Engineer: The target is an NTF2 fold immunity protein from Acanthopleuribacteraceae, possibly one domain of a longer protein, and the binder is a nanobody. Residues are numbered straight along each chain as shown, not by an antibody scheme.
Target sequence: MIDVKEAVRIASDHFTAFFEGKRVGEQLLEEVELSEDKKLWQITIGYDWQPGSGTASLGPGQRMFKVLHVDVETGAVLAMRKTTF
Starting nanobody: QVQLQESGGGLVQAGGSLRLSCATSTHTLDRYPIAWFRQAPGKEREFVAVLFWKSGITDYANSVKNRFTISRDNAKNTVYLQMNSLKPEDTAVYYCAAGRRLSVDWAASDFDNWGQGTQVTVSS

In silico complex, binder last:
Amino acid sequence: MIDVKEAVRIASDHFTAFFEGKRVGEQLLEEVELSEDKKLWQITIGYDWQPGSGTASLGPGQRMFKVLHVDVETGAVLAMRKTTF
Amino acid sequence: QVQLQESGGGLVQAGGSLRLSCATSTHTLDRYPIAWFRQAPGKEREFVAVLFWKSGITDYANSVKNRFTISRDNAKNTVYLQMNSLKPEDTAVYYCAAGRRLSVDWAASDFDNWGQGTQVTVSS
Repeated sequence: MIDVKEAVRIASDHFTAFFEGKRVGEQLLEEVELSEDKKLWQITIGYDWQPGSGTASLGPGQRMFKVLHVDVETGAVLAMRKTTF
Repeated sequence: QVQLQESGGGLVQAGGSLRLSCATSTHTLDRYPIAWFRQAPGKEREFVAVLFWKSGITDYANSVKNRFTISRDNAKNTVYLQMNSLKPEDTAVYYCAAGRRLSVDWAASDFDNWGQGTQVTVSS
């Protein structure tokens, strides 16, 4: 079984790999929860998202959130989903 | 800005107990984890415990596991560290900290905001 530190590491690595080369800022761990059945770590990451270069977007970008589902037994990342936080 | 204020430190004999408090501002900390760190003279800050405010998930350094308990009082926006079975090696300045970057450890560099610290001294 994986503990909370390992779950956060797995989620962080997955998030970083997915967004490699993209403009994301101010990544923060927003929440760590167990699912009701205790089979999933639910790791919520917040970040600032700016559309690609050449956009007319102003300011620091839009605050976005992903929840990563990490299997408690295997450490597999089963999902990374957009969420509101 | 996040505001953190520790209290409850003092002098205690080995085997004794002490409860630290970390008062937090209500405007900025209701979504960030709160952690306790400690620093003995001449050493780096060392992780002690973390509490996720919303979920209540906790974690502890192995050196304090089963002796220390982190908890909260939602009505007072306060986090506590109950320290039992204190040893001389627990002597340190204890800090509460908030805000966090993703990392593989709850390292001091993962936290953006710190209190001023409260001294705990454990005599033999």
How does the starting design sit?

Analyst: All three of its CDR loops touch the target. In CDR1, binder R31 packs against target F85. In CDR2, binder F52 lies on target L29, E31 and V32, while binder I57 reaches target V4, V32 and W41. Binder S55 hydrogen-bonds to target E31 and to the backbone of V32, and binder D59 touches V4. In CDR3, binder L102 packs on target S12, L29 and I45, and binder W106 on K5, V8 and L29. Binder R100 touches L29 and binder V104 touches R9. So the site mixes greasy patches with a run of acids, E30, E31 and E33. Structures and outcomes here are all computed; none has been measured.

Engineer: Start in CDR3. What does the mutant L102Q + W106Q do?

Analyst: It is predicted to bind more weakly, so the baseline stays. The leucine packs on target S12, L29 and I45, and the tryptophan on K5, V8 and L29. Neither glutamine gets a placement the model trusts. A likely reason is that polar side chains are poor substitutes for greasy ones on this largely apolar surface, though the pair doesn't show which mutation costs more.

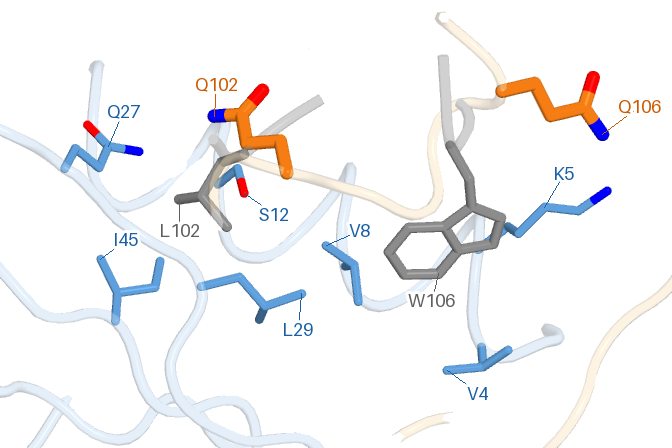
Close-up of L102Q + W106Q, old side chains gray, new ones orange, and target residues V4, K5, V8, S12, Q27, L29 and I45 blue. Only one of the repeated predictions is pictured each time, with dashes for its possible hydrogen bonds; the text goes by what most predictions agree on, which may be fewer bonds.

Engineer: And W106D alone?

Analyst: W106D is predicted to be very harmful, and the baseline is kept. The tryptophan's packing on target K5, V8 and L29 has no dependable replacement, because the aspartate's position is uncertain. Presumably a small, charged side chain cannot cover the apolar surface that the large aromatic ring covers, even with the positive K5 nearby.

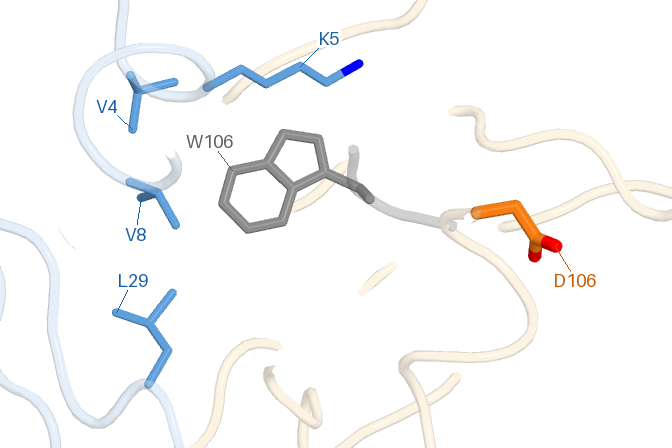
Close-up of W106D laid onto the earlier design's pose, with target residues V4, K5, V8 and L29.

Engineer: Moving to CDR1, what about P33Q?

Analyst: Computed binding goes up, and P33Q joins the baseline. The binder's proline only grazes target L29, whereas the glutamine hydrogen-bonds to the backbone of target E30. That bond plausibly helps, since proline's side chain has no polar group to offer. CDR3 shifts a little too: V104 now also packs on target V8, while L102 loses I45 and W106 loses L29.

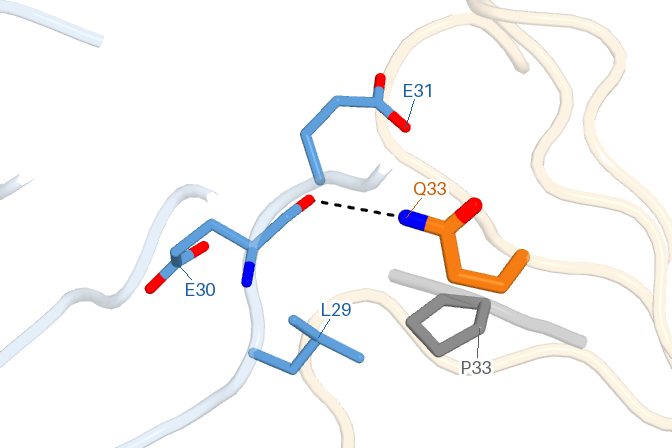
Close-up of P33Q, with target residues L29, E30 and E31.

Engineer: Next is S55V + V104F, one mutation in CDR2 and one in CDR3.

Analyst: This mutant is predicted to destabilize the complex, so it is set aside. F104 packs widely, on target V8, S12, Q27, L28, L29 and I45, where the valine touches only V8. But V55 keeps just the packing on target E33 and loses the serine's hydrogen bonds to E31 and to the backbone of V32. Valine's side chain cannot hydrogen-bond, which may outweigh the added packing. The two effects are not separated, however.

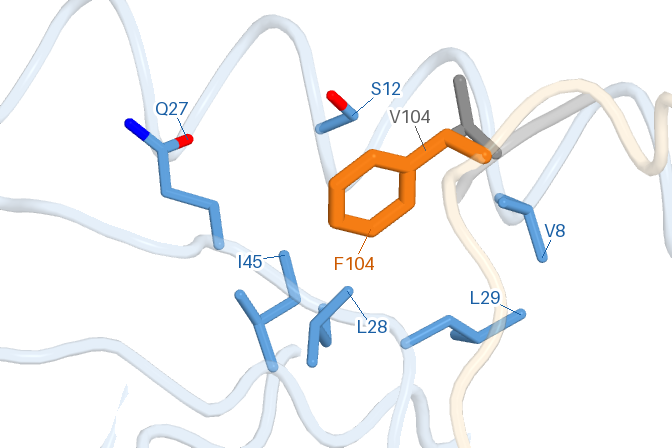
Close-up of V104F, with target residues V8, S12, Q27, L28, L29 and I45.

Engineer: Binder I57 sits among several target residues. What happens with I57R?

Analyst: Computed binding goes down sharply, and the baseline is unchanged. The isoleucine packs on target V4, V32, E33, L34 and W41; the arginine has no reliable placement there. The probable problem is a long, charged side chain facing a mostly apolar pocket, with E33 close by but evidently not enough to compensate.

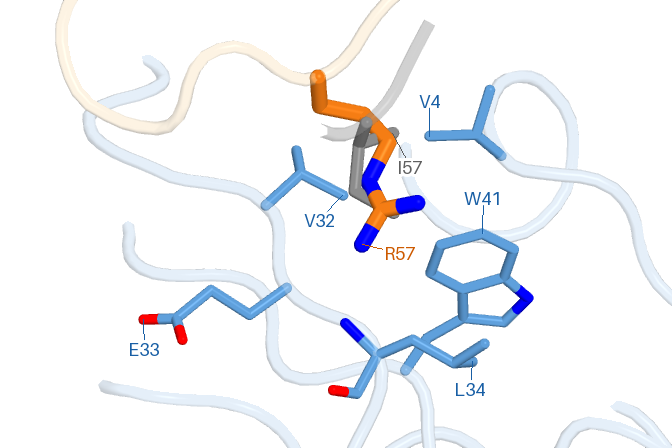
Close-up of I57R, with target residues V4, V32, E33, L34 and W41.

Engineer: Does the opposite charge fare differently, in F52I + I57D?

Analyst: No, this mutant is also predicted to bind far more weakly, and it is not carried forward. Binder F52 packs on target L29 and V32, and I57 on the pocket just described; both replacements are left without a clear position. An acid at 57 would suit neither the apolar pocket nor nearby E33, but the share owed to F52I is unknown.

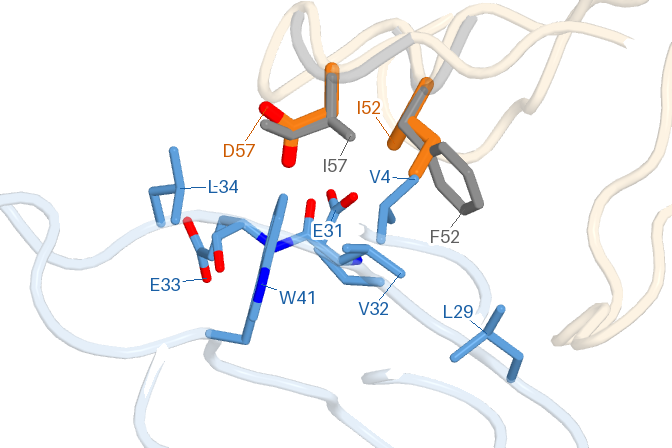
Close-up of F52I + I57D laid onto the earlier design's pose, with target residues V4, L29, E31, V32, E33, L34 and W41.

Engineer: Then a greasy swap at the same position, I57L?

Analyst: It is still predicted to be harmful, though less so than the mutants with a charge there, and the baseline holds. L57 keeps target V4, V32, E33 and W41 but loses L34. Leucine is as large and as greasy as isoleucine, so the difference in shape may matter. New contacts elsewhere, including binder L102 on target S12 and I45, do not rescue it.

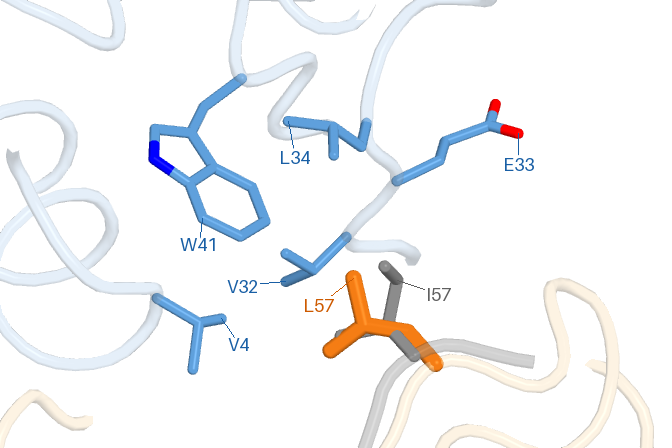
Close-up of I57L, with target residues V4, V32, E33, L34 and W41.

Engineer: Still in CDR2, what does K54H do?

Analyst: K54H is predicted to stabilize the complex, and it enters the baseline. The binder's lysine hardly meets target E31, while the histidine both packs on it and hydrogen-bonds to it. A polar ring that can do both seems a good match for this glutamate. Binder L102 also packs on target S12 and I45 in the new model.

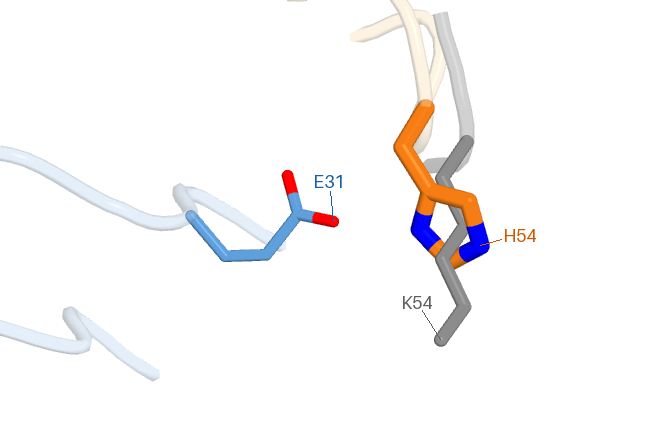
Close-up of K54H, with target residue E31.

Engineer: Back to CDR3, with S103D.

Analyst: S103D is predicted to weaken binding greatly, so the baseline stays. The serine just brushes target V8, and the aspartate just brushes L28, so the direct contacts say little. The wider changes say more: binder R31 trades its salt bridge with target E30 for one with E31 and loses its hydrogen bond to the backbone of F85, and H54 loses its hydrogen bond to E31. One possible reason is that another acid is unwelcome near this acidic stretch.

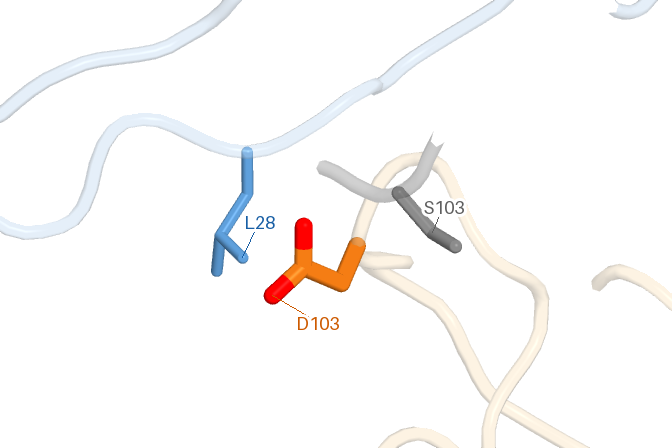
Close-up of S103D, with target residue L28.

Engineer: That brings up binder R31. What about R31F?

Analyst: Computed binding drops heavily, and the mutation is dropped. In the baseline, R31 forms a salt bridge with target E30, hydrogen-bonds to the backbone of F85 and packs on F85. The phenylalanine has no settled position. It could in principle stack on another aromatic, but it carries no charge to pair with E30, which is the likelier loss.

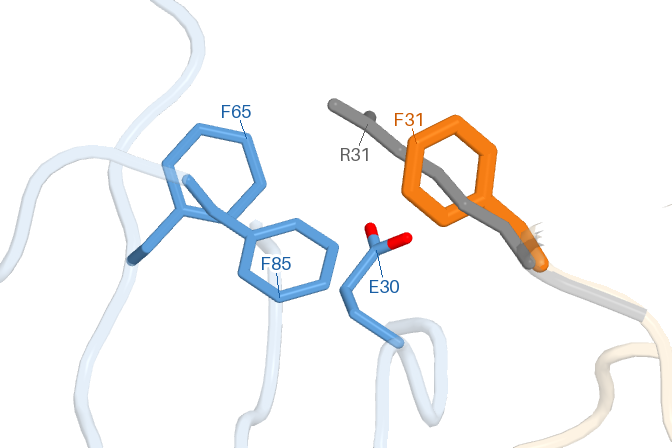
Close-up of R31F, with target residues E30, F65 and F85.

Engineer: Now A107P + D110S, further along CDR3.

Analyst: The pair is predicted to be helpful, and both mutations are carried forward. None of the four side chains, old or new, has a steady contact with the target. The model does gain a backbone-to-backbone hydrogen bond between binder L102 and target Q27, while S55 loses its hydrogen bond to E31. Proline restricts a loop's backbone, so it may help to hold CDR3 in shape, but the contacts do not prove that or divide the credit.

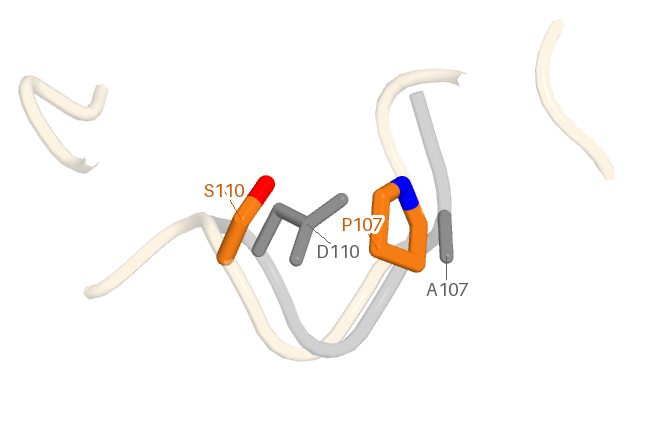
Close-up of A107P + D110S, with no target residue close enough to be drawn.

Engineer: What if the arginine is trimmed away, in R31G + R101I?

Analyst: This mutant is predicted to be much weaker, and the baseline remains. G31 only skims target L29 and E30, without the arginine's salt bridge or its contacts with F85. Position 101 merely skims target Q27, L28 and L29 before and after. The loss of charge and reach at 31 is therefore the likelier cause, in line with R31F, though R101I is not tested alone.

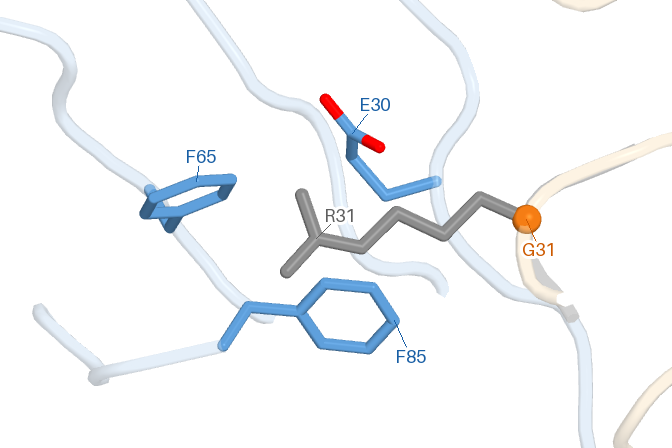
Close-up of R31G, with target residues E30, F65 and F85.

Engineer: And two aromatics together, R31Y + L102F?

Analyst: They are predicted to destabilize the complex severely, so neither is kept. Both new side chains lack a trustworthy placement. Tyrosine, like phenylalanine, cannot replace the arginine's charge opposite target E30. The leucine packs on target S12, Q27, L28, L29 and I45, and a bulkier ring may not fit there, but this mutant cannot show that separately.

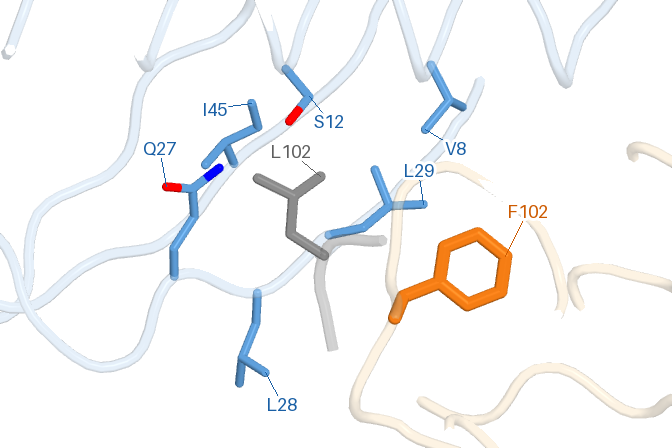
Close-up of L102F, with target residues V8, S12, Q27, L28, L29 and I45.

Engineer: What does D105N change?

Analyst: Very little: it is predicted to be harmless, with binding about level, and the baseline keeps its aspartate. D105 only grazes target K5, while N105 packs on it. Binder D59 also gains a salt bridge with K5, and S55 regains its hydrogen bond to E31. Those additions bring no predicted benefit, and the contacts do not explain why.

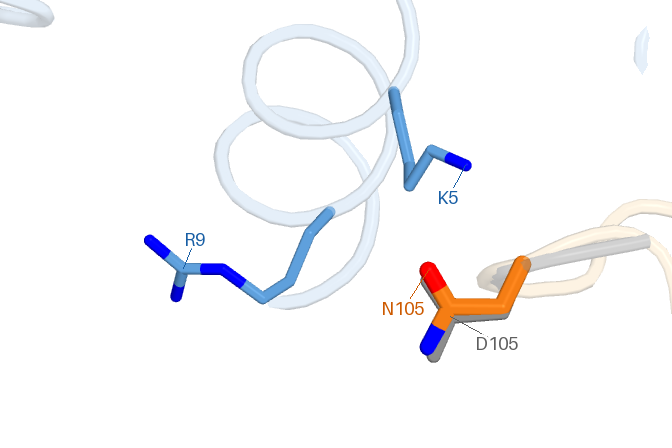
Close-up of D105N, with target residues K5 and R9.

Engineer: Next, R101Y + L102E.

Analyst: Computed binding falls a long way, and the baseline stands. Neither new side chain is placed with confidence. L102 fills a largely apolar patch around target L28, L29 and I45, where a charged glutamate is a poor match. That is the simplest explanation, but R101Y could contribute.

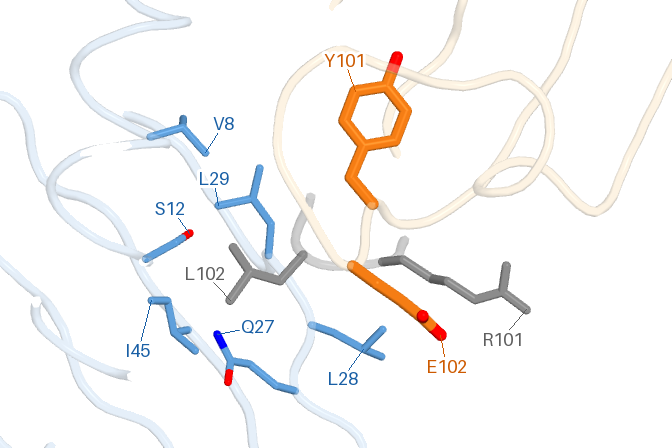
Close-up of R101Y + L102E, with target residues V8, S12, Q27, L28, L29 and I45.

Engineer: Does R101Y do better beside D105F?

Analyst: This mutant, too, is predicted to bind far more weakly, and it goes no further. Yet both aromatics make contacts: Y101 packs on target L28 and E30, and F105 on K5 and R9. Meanwhile binder H54 loses its hydrogen bond to E31, and R100 no longer packs on L28. Those losses hardly seem to account for so large a drop, and the two mutations cannot be told apart.

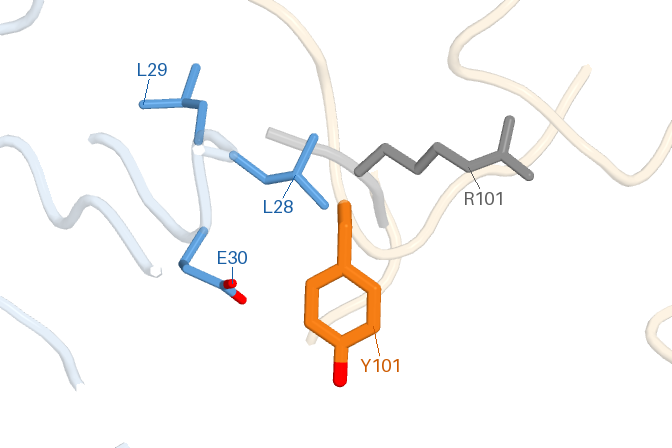
Close-up of R101Y, the old binder laid onto the new pose, with target residues L28, L29 and E30.

Engineer: And F52V + R100Y?

Analyst: It is predicted to be strongly harmful, leaving the baseline as it is. F52 packs on target L29 and V32. R100 packs on L28 and forms a salt bridge with E30, besides a backbone-to-backbone hydrogen bond with L29. Both replacements are poorly defined. Valine covers less surface and tyrosine lacks the positive charge, so either could be responsible.

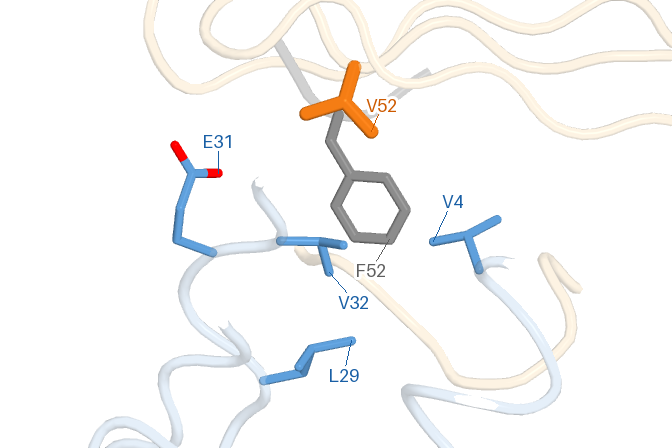
Close-up of F52V, with target residues V4, L29, E31 and V32.

Engineer: So which design comes out on top?

Analyst: The baseline carrying P33Q, K54H, A107P and D110S. It is predicted to bind far better than the starting design, although confidence in its modelled interface is only moderate.
Final nanobody: QVQLQESGGGLVQAGGSLRLSCATSTHTLDRYQIAWFRQAPGKEREFVAVLFWHSGITDYANSVKNRFTISRDNAKNTVYLQMNSLKPEDTAVYYCAAGRRLSVDWPASSFDNWGQGTQVTVSS

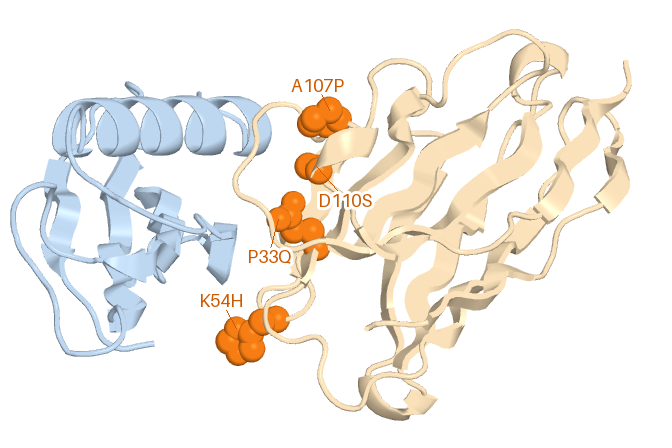
The whole final complex, target pale blue and binder pale orange, with the side chains that differ from the start as orange spheres.

Engineer: What does this target want from a binder?

Analyst: The predictions favor a greasy core framed by groups that answer the target's acids. At binder position 57, keep isoleucine against target V4, V32, L34 and W41; leucine is worse, and arginine alone is far worse. At 106, keep the large aromatic over K5; aspartate is very costly. At 102, leucine suits the patch around L28, L29 and I45, and glutamine, phenylalanine and glutamate all appear only in losing pairs. F52 looks useful on L29 and V32, with the same caution.

Around the acids, position 31 wants arginine, for E30 and F85: phenylalanine alone fails badly, and glycine and tyrosine fail in pairs. R100 probably helps at E30 as well. Glutamine at 33 and histidine at 54 add polar contacts with E30 and E31, and serine at 55 seems worth keeping.

Avoid charge in the greasy pockets and an added acid at 103. Position 105 tolerates asparagine. The A107P + D110S pair is favored as a unit, a reminder that residues making no steady contact with the target can still matter.